Mutations in a minibinder against CbpM

The target is the chaperone modulatory protein CbpM from Pseudomonas putida.

Target sequence: MSSTLIVQLDMRTLCQEADVTAECVIEIVEHGIVEPSGRTPEDWLFDDQAPLVTKRAVKLHQELELEWEGVALALELLQEVQQLRSENNMLKQRLGRFIQM

Starting binder sequence: NEPVRRARKLHRNLQRDLRFFQRRLGGPIARGGSHEEEMDTRIKVAVRQLLVAAAQRAVEQAEAEAN

Here is the predicted structure of the unmutated complex.
């Protein structure tokens, strides 16, 4: 199985889906929150997770009054927490197989 | 060292932010504000406390990698 589905959104589509301005997207890309392919904003292509990440970034920025550097760090922490929780759940399942009655 | 300087700058900026929101929580206006406004400020303080701790670890990691 070697096929890969690639979803690519341009700047206009991302702005529409995340309900943000192009200026906001530029800030988000500059801080590494979302990493498109392409050299310039006109050429940027985003994956299918970009609208979700963008919405979360804007929400953190607006609601918590965090600067973009703080938003980037917060999102990294949230990803780490999610990863750790996933690993914990996986370990509990493995141990639960041995503790079954 | 550029990674170290960036990490230290982020840490300092978050500490400054934390102090700002801590003062907002403890000031006369906070005592007169609504419960909802007080809770919002408490959340902003708590988030910044977590981010300061994370930024400090990033500084330590960057310093270790520079050696």
């Amino acid at each position: 199985m070697s096929s890969t589905l690639i979803v690519q959104l341009d700047m206009r589509t991302l702005c529409q889906e995340a309900d943000v301005t192009a200026e906001c997207v530029i800030e988000i890309v500059e801080h590494g929150i979302v990493e498109p392919s392409g050299r310039t904003p006109e050429d940027w292509l985003f994956d299918d997770q970009a609208p979700l990440v963008t919405k979360r970034a804007v929400k953190l920025h607006q609601e918590l009054e965090l600067e973009w550097e703080g938003v980037a760090l917060a999102l990294e922490l949230l990803q780490e927490v999610q990863q750790l929780r996933s690993e914990n759940n996986m370990l509990k399942q493995r141990l639960g197989r041995f503790i079954q009655m | 060292n550029e990674p170290v300087r960036r990490a230290r700058k982020l840490h300092r900026n978050l500490q400054r932010d934390l102090r700002f929101f801590q003062r907002r929580l403890g000031g006369p206006i906070a005592r007169g504000g609504s419960h909802e406004e007080e809770m919002d400020t408490r959340i902003k303080v708590a988030v910044r406390q977590l981010l300061v701790a994370a930024a400090q670890r990033a500084v330590e990691q960057a310093e270790a990698e520079a050696n």

All structures and binding effects described here are computed, not measured.

With Q61R included, the binder is predicted to outbind the starting design. Neither Gln61 nor Arg61, on the binder's second helix, keeps a steady contact with the target, so the contacts do not explain the gain. The added positive charge may suit this glutamate-rich site from a distance. The mutant becomes the baseline, the best design so far, on which further mutations are made.

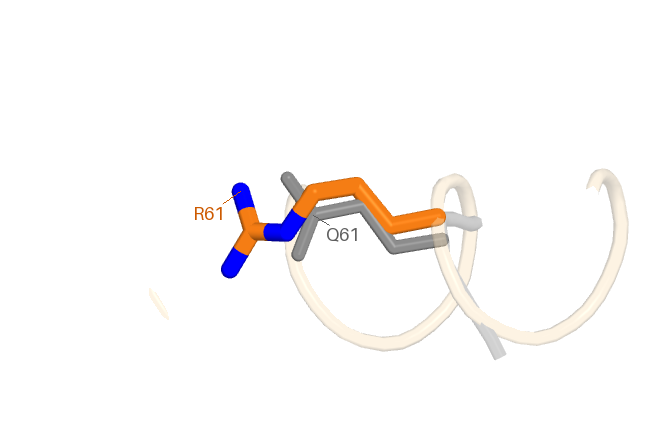
Q61R, with no target residue near enough to draw; close-ups show the old side chain in gray, the new one in orange and target residues in blue. The close-ups each come from a single predicted structure, whose polar contacts are dashed; only those that persist from model to model count as bonds in the text.

For the A54I mutant, we'd expect binding to be weaker than the baseline's. Ala54 on the second helix rests against target Leu73 and Leu77. Isoleucine reaches no new partner, while binder Lys44 stops packing against target Glu65. The branched side chain may be too bulky for this spot, and Ala54 stays.

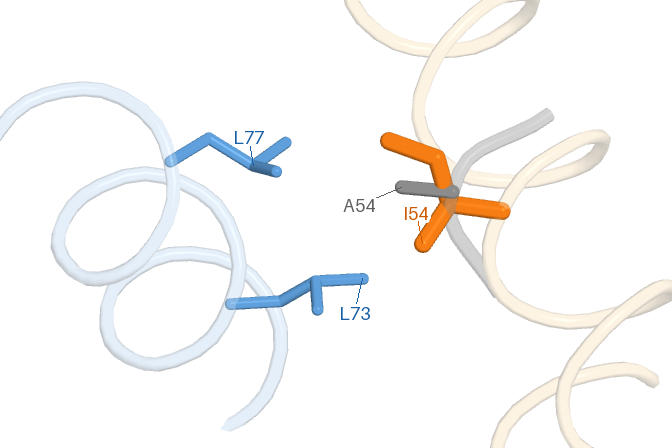
A54I beside target Leu73 and Leu77.

R8K/V47L probably leaves the binder holding the target far less tightly. Position 8 on the first helix has no lasting target contact as either residue. On the second helix, Leu47 keeps valine's contact with target Leu64 and adds Leu66, and binder Arg61 gains a salt bridge to target Glu76. These added contacts do not account for the loss, and neither mutation can be blamed alone. Both are dropped.

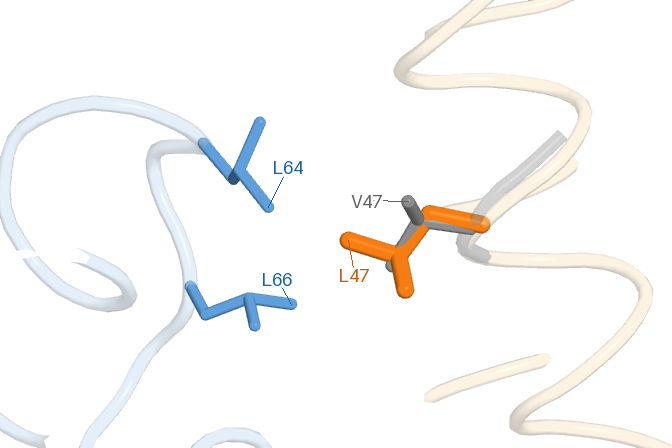
V47L beside target Leu64 and Leu66.

In the modelled complex, D17T/E37A is a strongly affinity-reducing change. Binder Asp17 on the first helix lies near the like-charged target Glu67 in the starting design, but in the baseline neither it nor Glu37 on the second helix steadily touches the target. The mutant cannot be placed reliably on CbpM, which leaves the cause open, and both acidic residues stay.

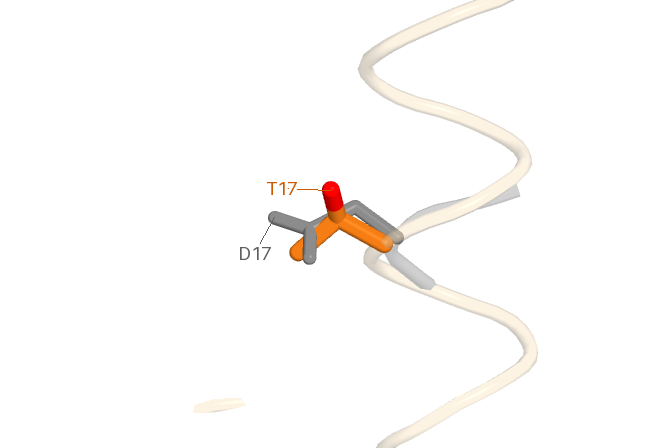
D17T, with the old binder overlaid on the new pose and no target residue near enough to draw.

For F20K/V47F, the computed result is a gain in binding over the baseline. Position 20 on the first helix makes no steady target contact before or after. Binder Phe47 reaches beyond target Leu64 to Leu66 and Ala74, and binder Leu51 picks up target Gly70. Packing is lost between binder Lys44 and target Glu65, and between binder Ala54 and target Leu73. This mutant alone cannot show which mutation helps, and both enter the baseline.

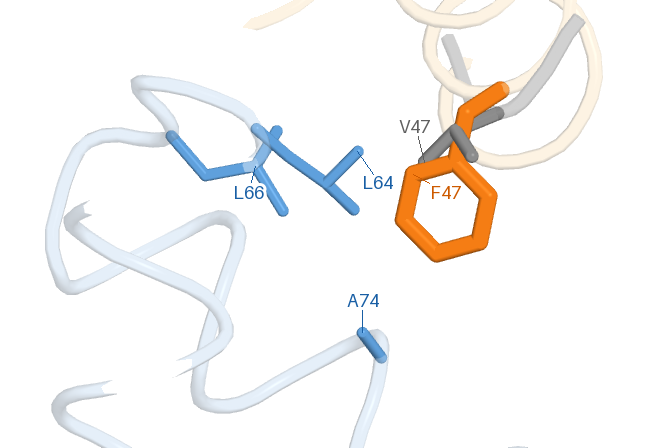
V47F beside target Leu64, Leu66 and Ala74.

The H35R/R48I mutant is predicted to bind less strongly than the baseline. Both positions are on the second helix, where residue 35 has no steady target partner either way. Binder Arg48 hydrogen-bonds to the backbone of target Leu64 and Glu65 and lies against Leu66, whereas isoleucine only grazes Leu64. Binder Lys44 also loses its salt bridge to target Glu65, and new contacts, including a bridge from binder Lys20 to that glutamate, apparently do not compensate. Neither mutation is kept.

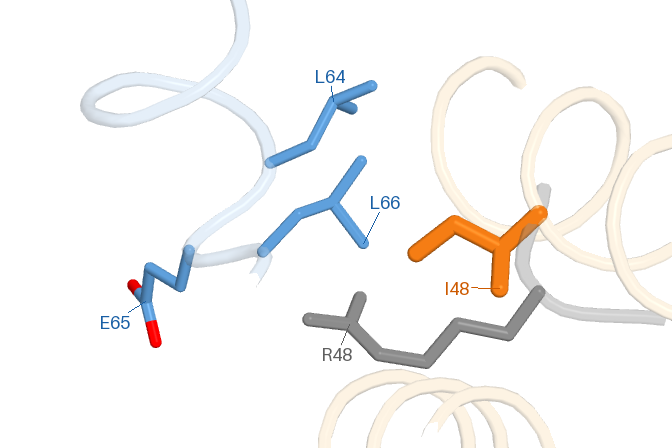
R48I beside target Leu64, Glu65 and Leu66.

With K44Y included, the binder is expected to fall far short of the baseline. Lys44 on the second helix lies against target Leu64 and pairs with Glu65, while the mutant has no dependable bound arrangement. Lysine offers a flexible hydrocarbon stem with a positive tip, which a rigid, neutral ring probably cannot replace. Lys44 stays.

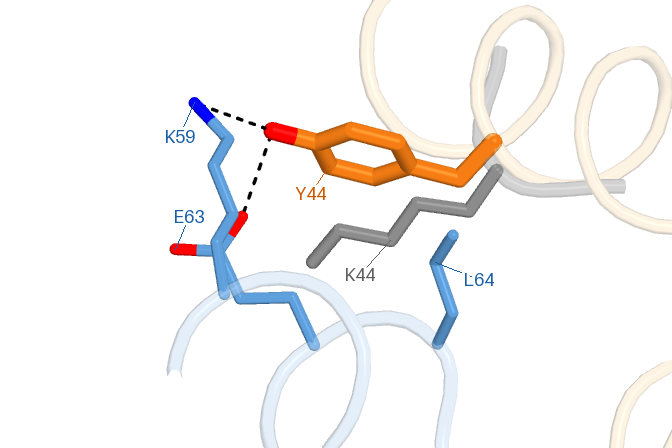
K44Y near target Lys59, Glu63 and Leu64, with the old binder overlaid on the new pose.

For the A58R mutant, we'd expect binding on par with the baseline's. Ala58 on the second helix has no steady target contact, whereas arginine reaches target Leu73 and Glu76 and forms a salt bridge with the latter. The cost of ordering and desolvating a long, charged side chain may cancel the benefit. The mutation is not adopted.

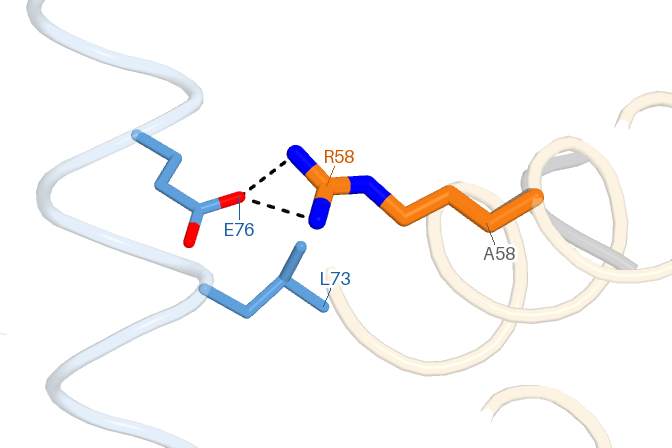
A58R beside target Leu73 and Glu76.

R48I/A58R is predicted to leave the binder less tightly bound. Binder Arg58 again pairs with target Glu76, but Ile48 touches only target Leu64 and cannot make arginine's hydrogen bonds to the backbone. The bridge from binder Lys44 to target Glu65 also goes. Since A58R alone is about neutral, R48I is the likely cause, and the baseline is unchanged.

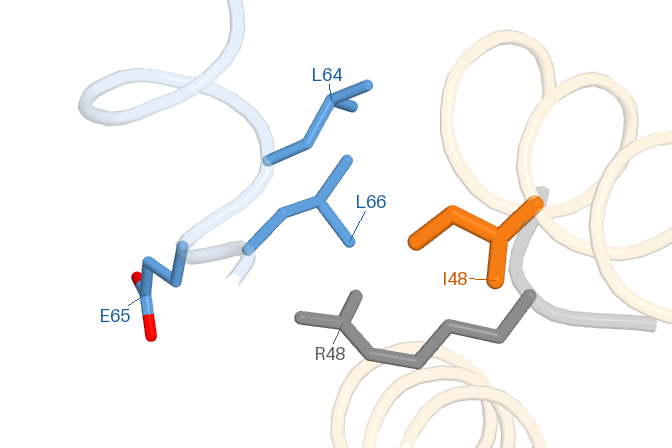
R48I with target Leu64, Glu65 and Leu66.

In the modelled complex, L51I is an affinity-reducing change. Leu51 on the second helix sits among target Leu66, Gly70, Leu73 and Ala74, and isoleucine retains only Leu66 and Leu73. Binder Phe47 also loses target Leu66, although binder Ala54 regains target Leu73. Branching closer to the backbone seems to fit this hydrophobic patch less well, so Leu51 stays.

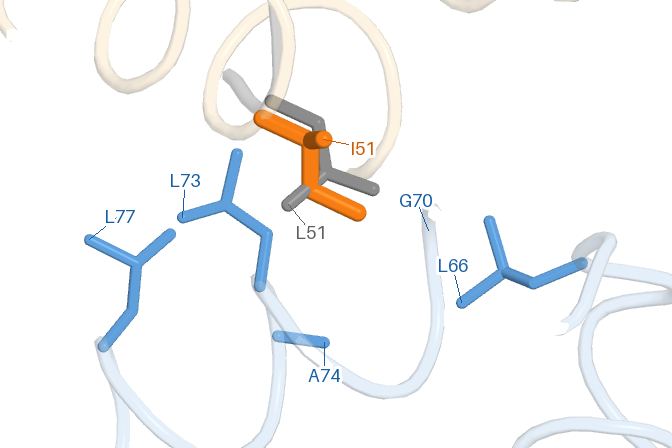
L51I among target Leu66, Gly70, Leu73, Ala74 and Leu77.

For R48I alone, the computed result is a loss of binding relative to the baseline. The hydrogen bonds to the target backbone give way to simple packing against Leu64. As in the other Ile48 mutants, binder Lys44 loses its bridge to target Glu65, binder Phe47 leaves target Leu66, and binder Asn13 switches its hydrogen bond from target Glu69 to Glu67. This suggests that Arg48 both grips the target's loop and holds the surrounding interface in register. It is retained.

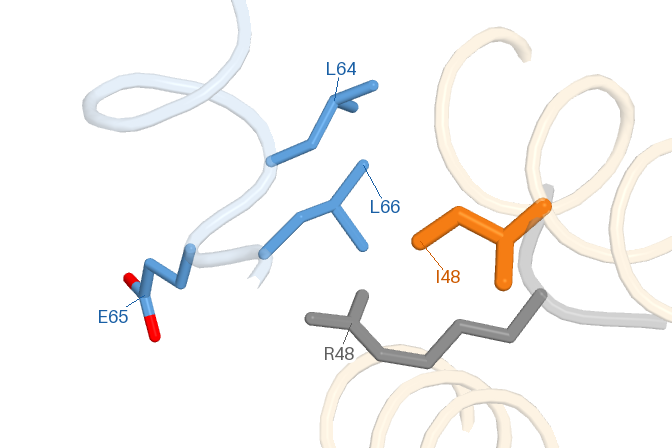
R48I next to target Leu64, Glu65 and Leu66.

The K44N mutant is predicted to bind far less strongly than the baseline. No trustworthy complex emerges, so its contacts cannot be read. A small polar residue thus fares as poorly as tyrosine, which points to a need for lysine's charge and reach toward target Glu65 and Leu64. The mutation is dropped.

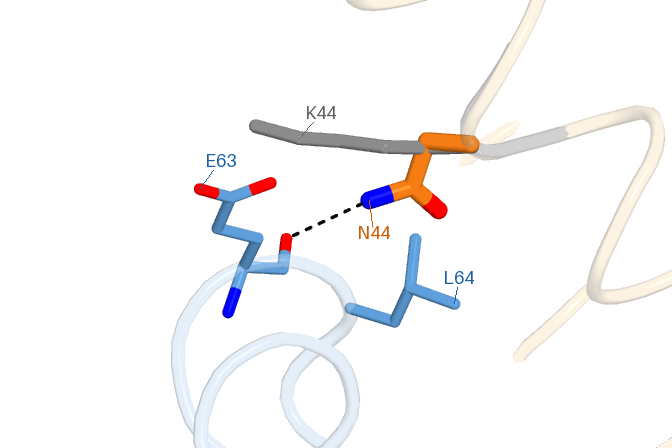
K44N near target Glu63 and Leu64, with the old binder overlaid on the new pose.

With F47V included, the binder is expected to outbind the baseline slightly. The restored valine touches only target Leu64, giving up Leu66 and Ala74, so the ring's wider contact appears to bring no net benefit. The earlier F20K/V47F gain therefore traces to F20K, perhaps through added positive charge near an acidic surface, since no steady contact explains it. Val47 enters the baseline.

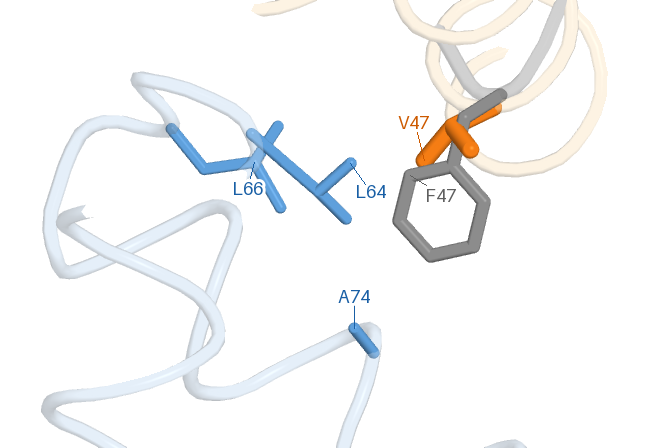
F47V beside target Leu64, Leu66 and Ala74.

For the L10H mutant, we'd expect binding to be much weaker than the baseline's. Leu10 on the first helix leans on target Glu69. Histidine keeps that contact and adds target Leu73, but binder Asn13 loses its hydrogen bond to Glu69. The polar ring may disturb that bond and suit the spot less well than an aliphatic side chain. Leu10 stays.

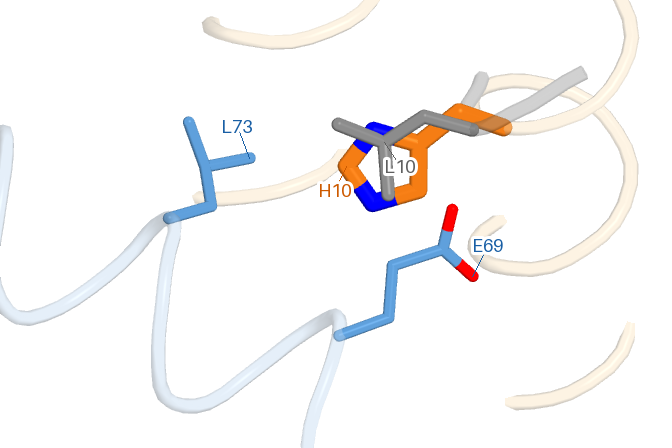
L10H beside target Glu69 and Leu73.

L14I is predicted to leave the binder about as tightly bound as the baseline. Leu14 on the first helix only brushes target Gly70 and Leu73, and isoleucine brushes Gly70 alone. So marginal a contact probably tolerates a similar hydrophobic residue. The baseline keeps Leu14.

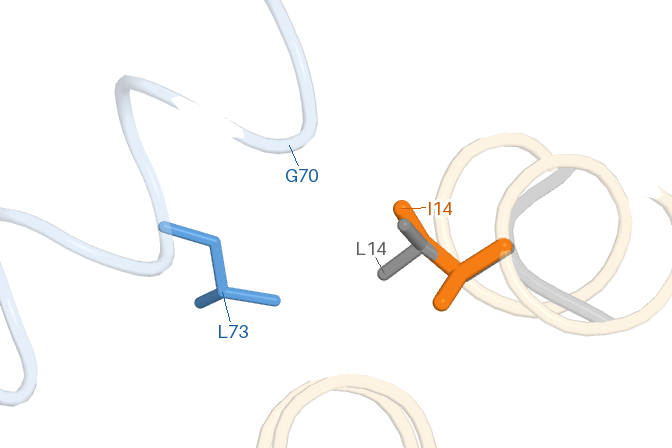
L14I beside target Gly70 and Leu73.

In the modelled complex, R24K is an affinity-neutral change. Arginine and lysine at this first-helix position both form a salt bridge to target Glu65, suggesting that the charge matters more than the group carrying it. The baseline keeps Arg24.

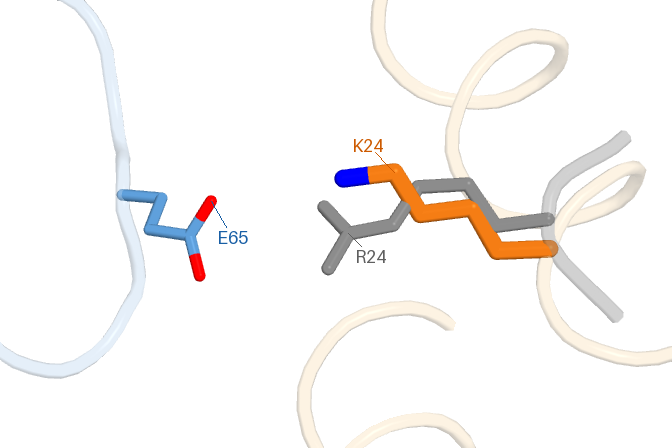
R24K beside target Glu65.

For R61Q, the computed result is binding roughly at parity with the baseline. Neither residue steadily contacts the target, though binder Asp17 again sits near the like-charged target Glu67. The early benefit of Arg61 is not evident in this background, possibly because binder Lys20 now supplies positive charge. The baseline keeps Arg61.

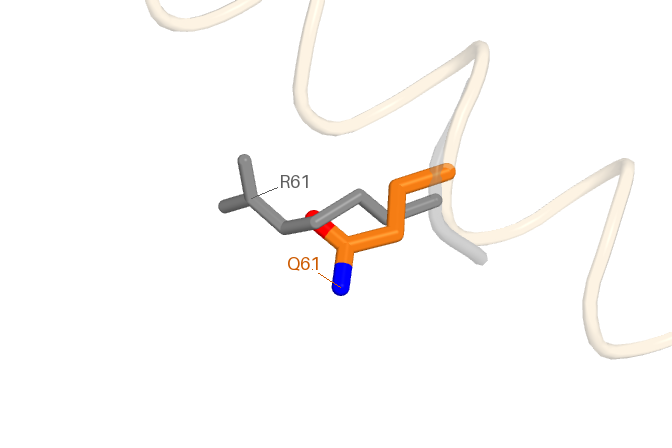
R61Q, with no target residue near enough to draw.

The best design overall carries F20K/Q61R. Its interface is modelled with confidence, and it is predicted to bind far better than the starting design.

Final binder sequence: NEPVRRARKLHRNLQRDLRKFQRRLGGPIARGGSHEEEMDTRIKVAVRQLLVAAAQRAVERAEAEAN

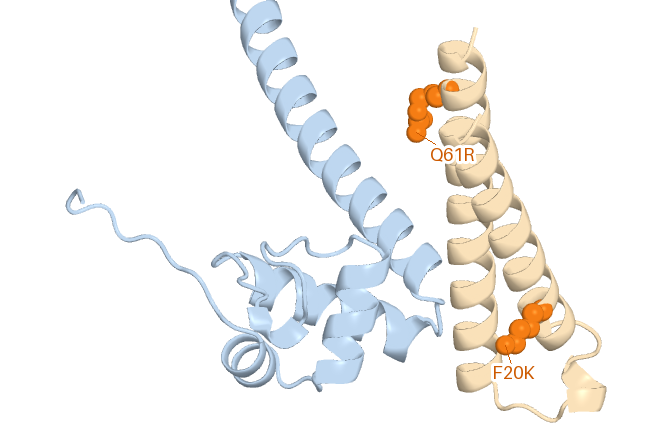
The final complex, with the target in pale blue, the binder in pale orange and the side chains changed by F20K/Q61R as orange spheres.

The predictions favor a binder that meets target Leu64, Glu65 and Leu66 with long, positive side chains: Lys44 for packing and a salt bridge, Arg48 for hydrogen bonds to the backbone, and arginine or lysine at position 24. Against the target's hydrophobic surface, they favor a close fit from binder Val47, Leu51 and a small Ala54. Binder Leu10 and Asn13 meet target Glu69, and binder Phe21, which is untested, rests on target Glu65.

Positive residues outside the direct interface, at binder position 20 and less clearly 61, are also favored. The changes to avoid are neutral replacements at 44 or 48, isoleucine at 51 or 54, histidine at 10, and the pairs R8K/V47L and D17T/E37A. Extra contacts, such as those of binder Phe47 or Arg58, do not by themselves improve predicted binding.